# A helical minibinder on a DUF1254 protein

The starting design was a 78-residue minibinder whose two helices, joined by a short loop, lay across the strands and loops of a DUF1254 domain-containing protein from Janthinobacterium.

Target sequence: MNHRHRILCLLATLTSMDAAAWSRMAEAEISSFKGIPCFTISKKEERRNGTPMLGALMVYDISIKPPVEVWSFILPGATTLPMHAKTCYLYGQVPAGAESTAVTMLKTDRMYSVFLNGRPDDPSDSTYGYKGKFCLVTTANSGQQVIPIKRDMRAWIDEVCPANIQAQKGQ

Starting binder: SRRRREAMRELRRIIEGLNRDLERARRDLRKLQERWSKDDSSEIIREAQAIFDAIRDIRFKRNALQAALEVLEAQERR

Here is the predicted structure of the unmutated complex.
């Protein structure tokens, strides 16, 4: 082995370490089903490498310091479920076989985060999870509306629910 | 039987230890969540994933032992 082979081996090692350092968190998709948050992935994430597979789901109230877990479920062992952009996991609905914490009633004017603990079934993909944020608002008929907070919104960084929710949603 | 009751006591001790480990991991995740909610660096992502994986593993083990304990409890009632 000459110096060039040793240099190439070192560069390969550094490249492997750099790839591991590029662990990726994707953005979850959040919708409202009759005022209840529903969690999934985007069509873009669905089309990446492999099939995204879910192992656990966790929701936190991040308006509180320290943040408080309001609901989670975990699938047993190595069991996973595929994620599809056309379907979603409803807040409080526990998949068959999963262990769940008690479901806490969500409150308006609080920011919540969701973490979909899952990844594509392609080992080359560096995605390690799907994170989202959302708020709830009360509708005129005492219902609830889910307001997704996108990663590019100021509210995402500030972690304060937007005061003019209708301007962000419908205007 | 005496042997069954001894096994039940040991399972309860192990389950209590796993419950304490789980609470510690949940506290660690809450602390990380404050940083993580504002910061998506690869270091924080890996740290969060490690805690999530630990929570999943602990809950799986605890649930398996709890199921075994419930079988022994049912046998003791007979």
């Amino acid at each position: 082995m000459n110096h060039r082979h040793r240099i190439l081996c070192l560069l390969a090692t550094l490249t492997s370490m750099d790839a591991a350092a590029w662990s990726r968190m994707a953005e979850a998709e959040i919708s409202s089903f009759k005022g209840i948050p529903c969690f999934t992935i985007s069509k873009k994430e669905e089309r990446r490498n492999g099939t995204p597979m879910l192992g656990a789901l966790m929701v936190y109230d991040i308006s509180i310091k320290p943040p408080v877990e309001v609901w989670s479920f975990i699938l047993p062992g190595a069991t996973t479920l595929p994620m599809h952009a056309k379907t979603c996991y409803l807040y409080g609905q526990v998949p068959a076989g999963a262990e769940s914490t008690a479901v806490t009633m969500l409150k308006t004017d609080r920011m919540y985060s969701v973490f979909l603990n899952g990844r594509p079934d392609d080992p080359s993909d560096s995605t390690y999870g799907y994170k989202g944020k959302f708020c709830l608002v009360t509708t005129a008929n005492s219902g609830q509306q889910v307001i997704p907070i996108k990663r590019d919104m100021r509210a995402w960084i500030d972690e304060v629910c937007p005061a003019n929710i209708q301007a962000q949603k419908g205007q | 039987s005496r042997r069954r009751r001894e096994a039940m006591r040991e399972l309860r001790r192990i389950i209590e230890g796993l419950n304490r480990d789980l609470e510690r991991a949940r506290r660690d995740l809450r602390k990380l969540q404050e940083r993580w909610s504002k910061d998506d660096s690869s270091e924080i992502i890996r740290e969060a994933q490690a805690i999530f994986d630990a929570i999943r593993d602990i809950r799986f083990k605890r649930n398996a032992l709890q199921a075994a304990l419930e079988v022994l409890e049912a046998q003791e009632r007979r």

Helix 1 rested on target Tyr60, Pro67 and Phe115, the loop faced target Lys131, and helix 2 ran from target Ser23 toward Pro76 and Glu99. All structures and mutation effects were inferred from computed models, not measured. Each step began from the current lead, the best design so far, and its mutations were carried forward only if they improved on it.

## Both helices and the connecting loop

Step 1 combined Ser37→Ile, Phe52→Leu and Arg59→Leu. Ser37 had hydrogen-bonded to target Lys133 and Glu159, Phe52 had covered target Met58 and Phe115, and Arg59 had reached target Ser72, Ile74 and Glu99. The modelled interaction became much stronger, making this the current lead. Ile37 nestled against target Tyr60, Ile62 and Pro67, Leu52 met target Met58 and Asn117, and Leu59 lay against target Ile74, Pro76 and Glu99. Nonpolar packing probably outweighed the lost polar bonds, though no mutation could be credited individually.

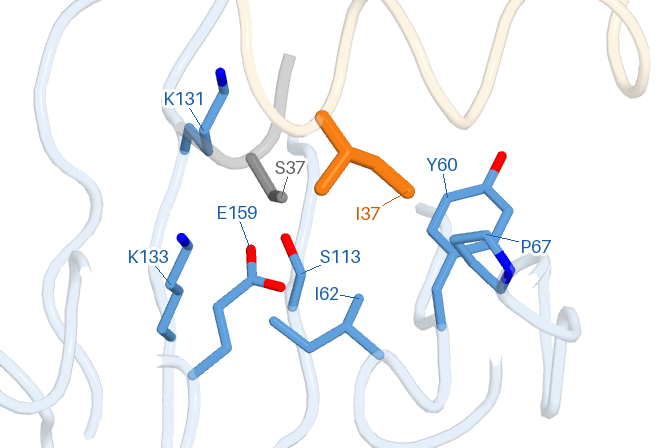
Ser37→Ile near target Tyr60, Ile62 and Pro67, with the old side chain gray, the new one orange and target residues blue. Here and below, any dashes link polar atoms that lie close in one sampled model; some don't hold up in repeat predictions, and the text doesn't count them.

Step 2 tried Arg56→Trp. The arginine had hydrogen-bonded to the target backbone at Leu75, Gly77 and Thr79. Predicted binding was greatly reduced, and the binder could not be placed reliably. A rigid indole presumably could not reproduce the bonds of a flexible, positively charged side chain.

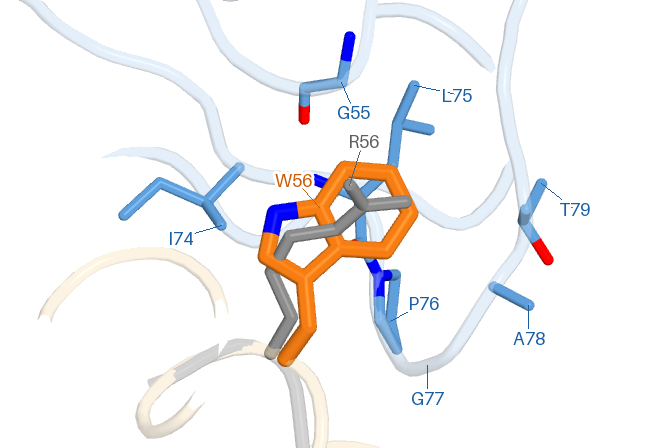
Arg56→Trp, overlaid on the earlier pose beside target Leu75, Gly77 and Thr79.

Step 3, Asp57→Pro, replaced a residue that only grazed target Gly77. The modelled interaction weakened sharply. Proline grazed the same residue, while binder Trp36 lost its backbone hydrogen bond to target Lys131. These contacts explained little; proline, lacking an amide hydrogen, may have disrupted helix 2.

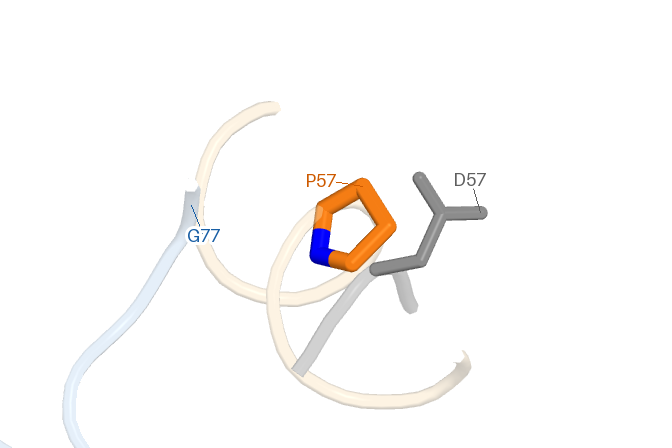
Asp57→Pro beside target Gly77.

In step 4, Asp40→Arg changed the loop residue that formed salt bridges with target Lys131 and Arg151. Predicted binding fell steeply, leaving no dependable pose. The reversed charge likely turned attraction into repulsion.

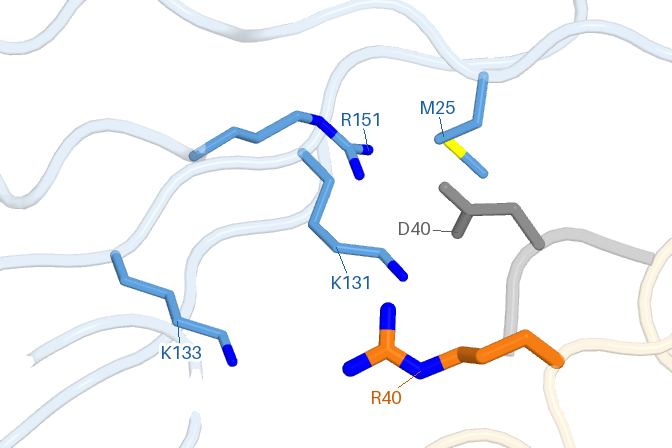
Asp40→Arg, overlaid on the earlier pose near target Lys131 and Arg151.

Step 5 made Arg26→Leu, Ser42→Ile and Phe60→His. Arg26 had been marginal, Ser42 had hydrogen-bonded to the backbone of target Ser23, and Phe60 had rested on target Pro76 and Gly77. The result was a far weaker modelled interaction. Leu26 found no lasting partner, Ile42 touched target Ala21, and His60 kept phenylalanine's neighbours. Losing the serine's bond, along with one from binder Arg46 to target Ala21, may have contributed.

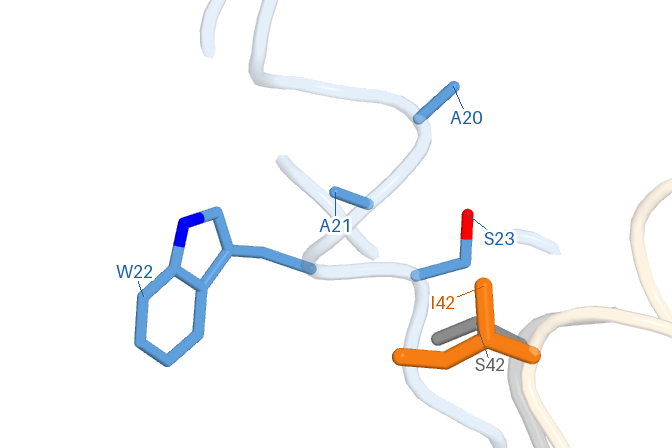
Ser42→Ile near target Ala21, Trp22 and Ser23.

Step 6 brought together Asp39→Gln, Leu52→Gln and Arg56→Asn. Asp39 had brushed target Lys131, Leu52 had contacted target Met58 and Asn117, and Arg56 had held the target's Gly77 loop. Predicted binding dropped substantially, with no reliable placement. Asparagine was perhaps too short for that loop, and glutamine too polar for target Met58.

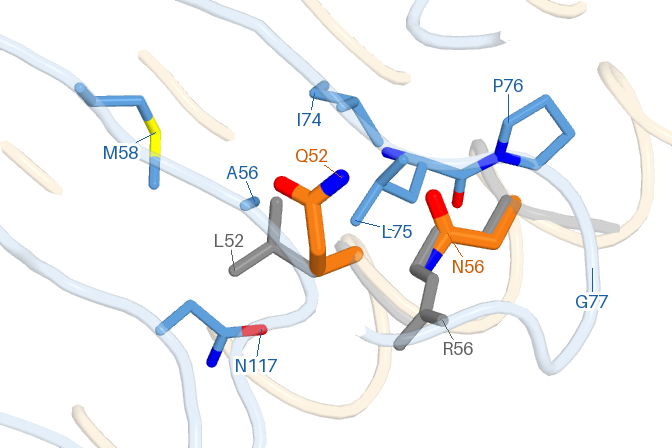
Arg56→Asn and Leu52→Gln, overlaid on the earlier pose near target Met58, Gly77 and Asn117.

## The target's Tyr60 patch and Gly77 loop

Step 7 was Gln33→Ile, at a residue that leaned on target Tyr60. Predicted binding improved, and the variant became the current lead. Isoleucine kept that contact and added target Pro67 and Phe115, suggesting that a branched hydrocarbon suited these rings better than an amide did.

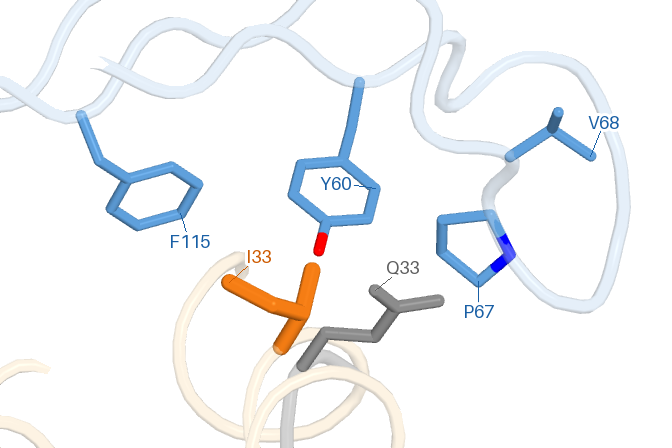
Gln33→Ile among target Tyr60, Pro67 and Phe115.

Step 8 introduced Lys38→Pro, Arg56→Asp and Asn63→Val. Lys38 had paired with target Glu159, Arg56 had bonded to the target's Gly77 loop, and Asn63 had skimmed target Pro76 and Glu99. The modelled interaction became much weaker, and the pose uncertain. Aspartate's side chain could not donate hydrogen bonds to backbone carbonyls, and proline may also have distorted helix 1.

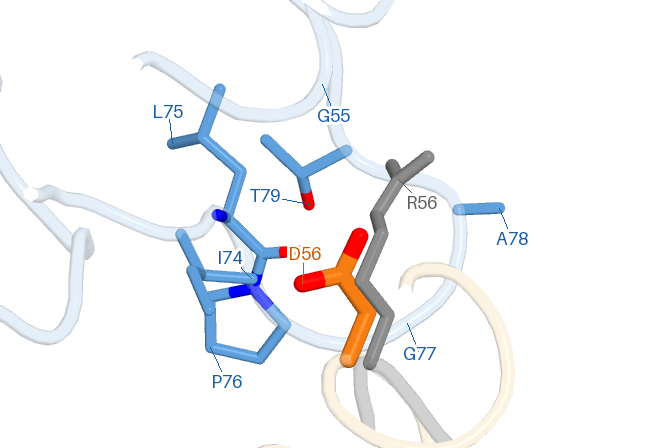
Arg56→Asp, overlaid on the earlier pose beside target Leu75, Gly77 and Thr79.

Step 9 combined Glu34→Asp, Arg56→Val and Leu59→His. On the target, Glu34 had touched Pro67, Arg56 the Gly77 loop, and Leu59 the Ile74–Pro76 stretch and Glu99. A large reduction in predicted binding followed, without a trustworthy pose. Valine's lack of side-chain donors was a plausible cause, though not an isolated one.

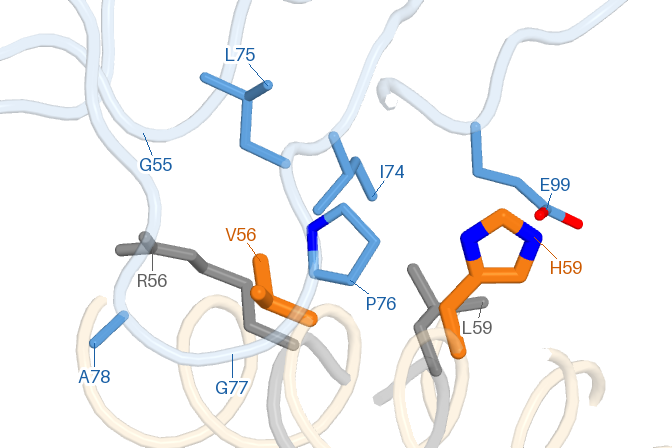
Arg56→Val and Leu59→His, overlaid on the earlier pose near target Ile74, Gly77 and Glu99.

Step 10, Ile33→His, replaced the side chain spanning target Tyr60, Pro67 and Phe115. The modelled interaction got weaker. Histidine retained the aromatic partners but lost target Pro67, and a new salt bridge from binder Arg26 to target Glu69 apparently did not compensate.

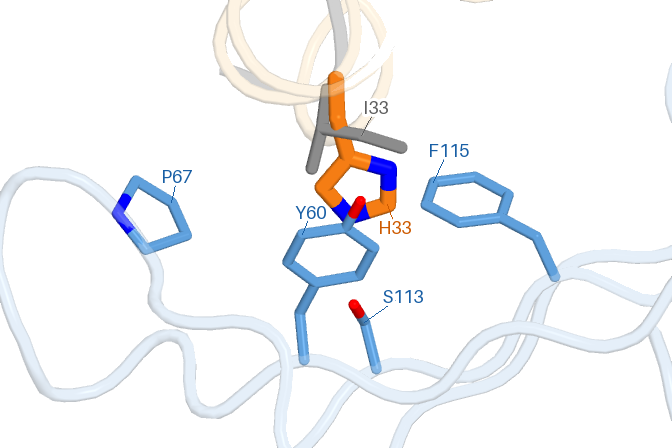
Ile33→His among target Tyr60, Pro67 and Phe115.

Step 11 made Trp36→Phe, Leu52→Phe and Arg56→Lys. Trp36 had covered target Met25, Met58 and Phe115, Leu52 had met target Met58 and Asn117, and Arg56 had gripped the target's Gly77 loop. Predicted binding was essentially unchanged, so the current lead stayed. Both phenylalanines reached target Phe115, and Lys56 preserved the hydrogen bonds to the backbone of target Leu75, Gly77 and Thr79. Another long, positive donor thus seemed able to stand in for arginine.

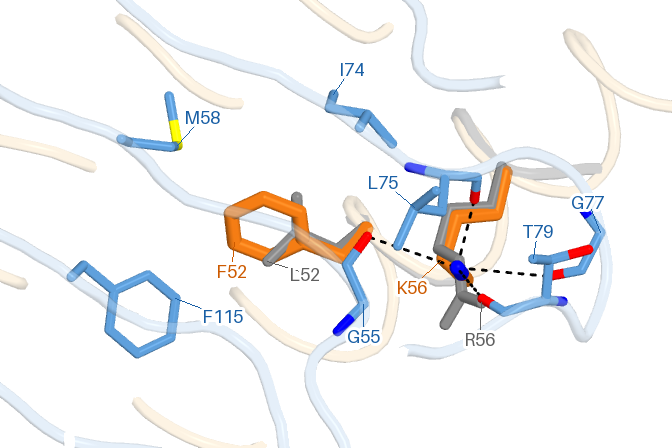
Arg56→Lys and Leu52→Phe near target Met58, Gly77 and Phe115.

## Charged residues around the rim

Step 12 tried Asp40→Ser, Ser42→Arg and Arg56→Val. Asp40 had paired with target Lys131 and Arg151, Ser42 had bonded to target Ala21 and Ser23, and Arg56 to the target's Gly77 loop. The modelled interaction weakened greatly, and no clear pose emerged. Several polar anchors had been replaced at once, so any could have been responsible.

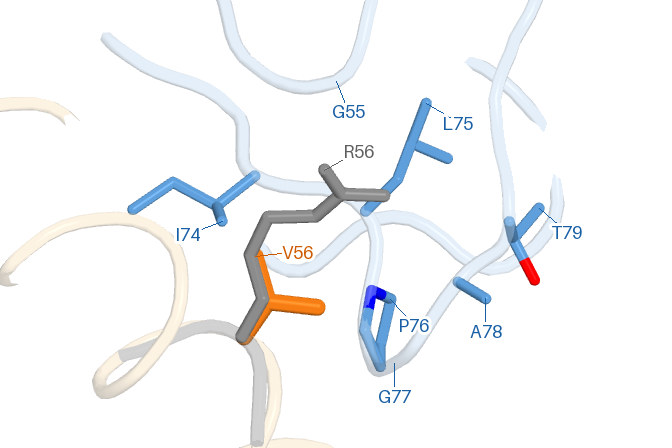
Arg56→Val, overlaid on the earlier pose beside target Leu75, Gly77 and Thr79.

Step 13 comprised Arg26→Glu, Lys38→Asp and Ile55→Phe. Arg26 had lightly touched target Glu99 and its surroundings, Lys38 had formed a salt bridge with target Glu159, and Ile55 had pressed against target Ile74. Predicted binding was severely reduced, with the placement unresolved. The target's glutamates may have repelled the new acids, or phenylalanine may have been too bulky.

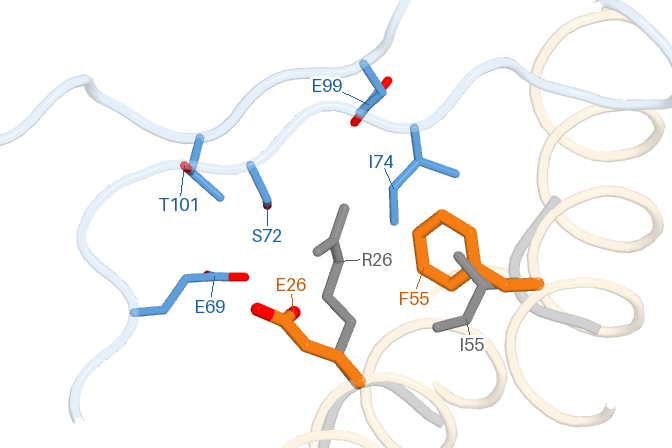
Arg26→Glu and Ile55→Phe, overlaid on the earlier pose near target Glu69, Ile74 and Glu99.

## The target's Met58 surface and its margins

Step 14 combined Ile33→His, Trp36→Leu and Ala48→His. Ile33 had contacted target Tyr60, Pro67 and Phe115, Trp36 had covered target Met25, Met58 and Phe115, and Ala48 had lacked a steady partner. The modelled interaction got stronger, and all three mutations entered the current lead. His48 reached target Met58 and Phe115 and hydrogen-bonded to target Tyr128. His33 lay on target Met58, Tyr60 and Phe115, while Leu36 retained target Met25 and Phe115. Since His33 alone had been unfavorable, its companions evidently mattered; perhaps the smaller leucine made room for the histidines.

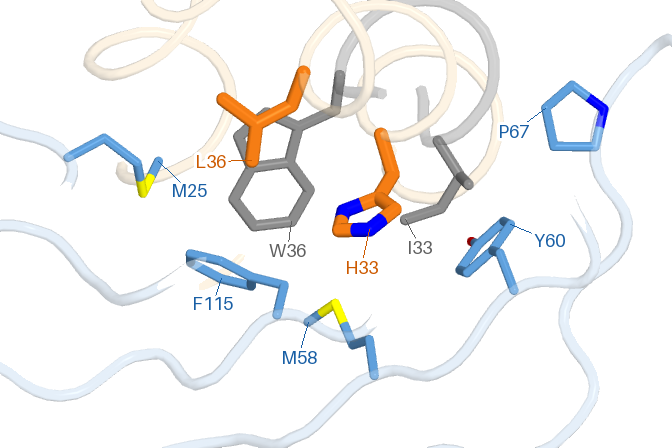
Trp36→Leu and Ile33→His near target Met25, Met58, Tyr60 and Phe115.

Step 15 made His33→Gln, Leu36→Met and His48→Gln, changing residues that all touched target Phe115. Predicted binding was reduced. Of the three, only Gln48 still reached that ring, and it lacked histidine's contacts with target Met58 and Tyr128. The flexible replacements probably filled this surface less snugly.

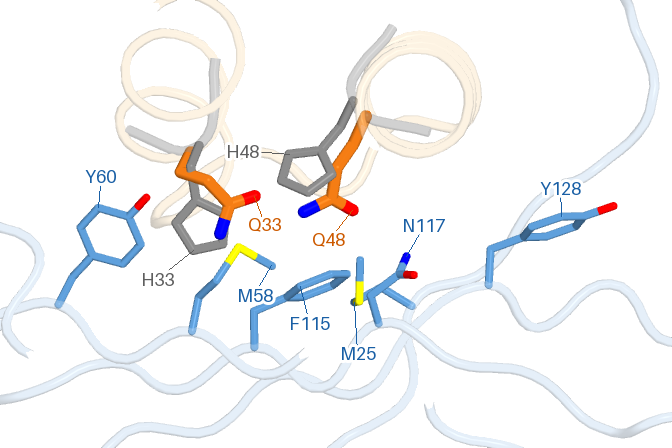
His48→Gln and His33→Gln near target Met58, Phe115 and Tyr128.

Step 16 introduced Ile37→Gly, Leu52→Phe and Leu59→Asp. Ile37 had occupied the target's Tyr60 patch, Leu52 had touched target Ala56, Met58, Ile74 and Asn117, and Leu59 had met target Ile74, Pro76 and Glu99. The modelled interaction became far weaker. Gly37 gave up its patch and Asp59 sat near the like-charged target Glu99. Both seemed likelier causes than Phe52, which kept most contacts and had been tolerated in step 11.

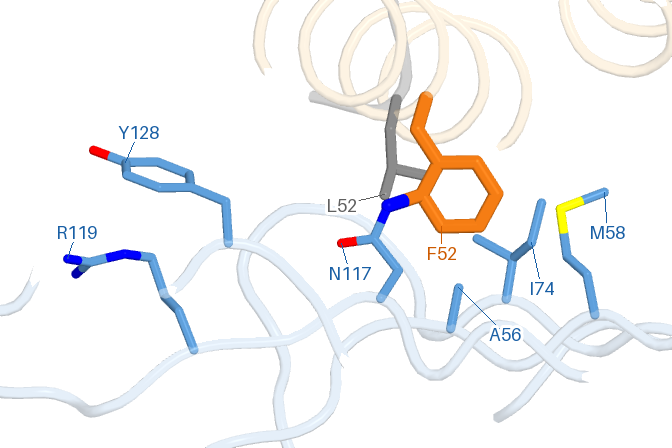
Leu52→Phe near target Ala56, Met58, Ile74 and Asn117.

Step 17 tried Asp28→Trp, Phe60→Leu and Asn63→Ile. Asp28 had made no consistent contact, Phe60 had covered target Pro76 and Gly77, and Asn63 had grazed target Pro76. Predicted binding stayed about the same, and the current lead was retained. Trp28 remained unengaged, Leu60 kept only target Gly77, and Ile63 settled on target Pro76, possibly offsetting that loss.

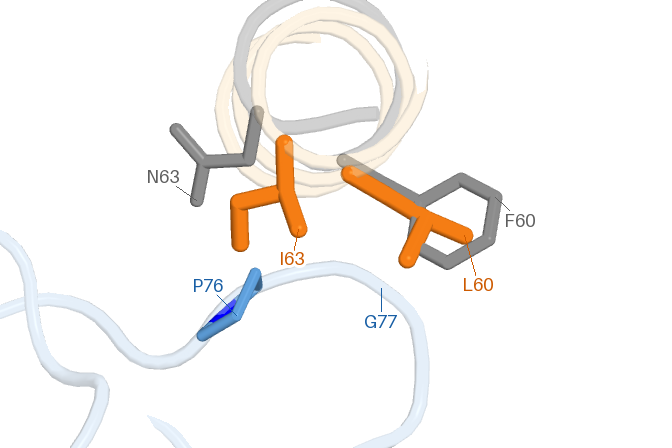
Phe60→Leu and Asn63→Ile beside target Pro76 and Gly77.

## The whole interface

The best design came from step 14, with predicted binding greatly improved over the start. It carried Gln33→His, Trp36→Leu, Ser37→Ile, Ala48→His, Phe52→Leu and Arg59→Leu.

Final binder: SRRRREAMRELRRIIEGLNRDLERARRDLRKLHERLIKDDSSEIIREHQAILDAIRDILFKRNALQAALEVLEAQERR

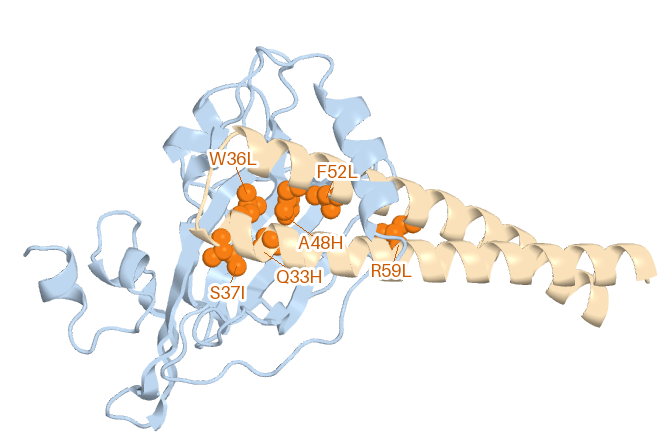
The final complex, with the target pale blue, the binder pale orange and side chains differing from the start as orange spheres.

The predictions favored a well-packed centre held by polar anchors. Aliphatic residues at binder positions 37, 52, 55 and 59 covered the target surface around Tyr60, Met58 and Ile74. Binder His33, Leu36 and His48 were favored as a set around target Phe115, whereas isoleucine was preferred at 33 without those companions.

For anchors, the models favored an acid at binder position 40 facing target Lys131 and Arg151, and a long, positive donor at 56 for the target's Gly77 loop, either arginine or apparently lysine. Less direct evidence supported keeping binder Ser42 and Lys38. The clearest things to avoid in the binder were arginine at 40, tryptophan at 56 and proline at 57. Combined mutations also argued against short side chains at 56, glycine at 37 and acids facing the target's glutamates.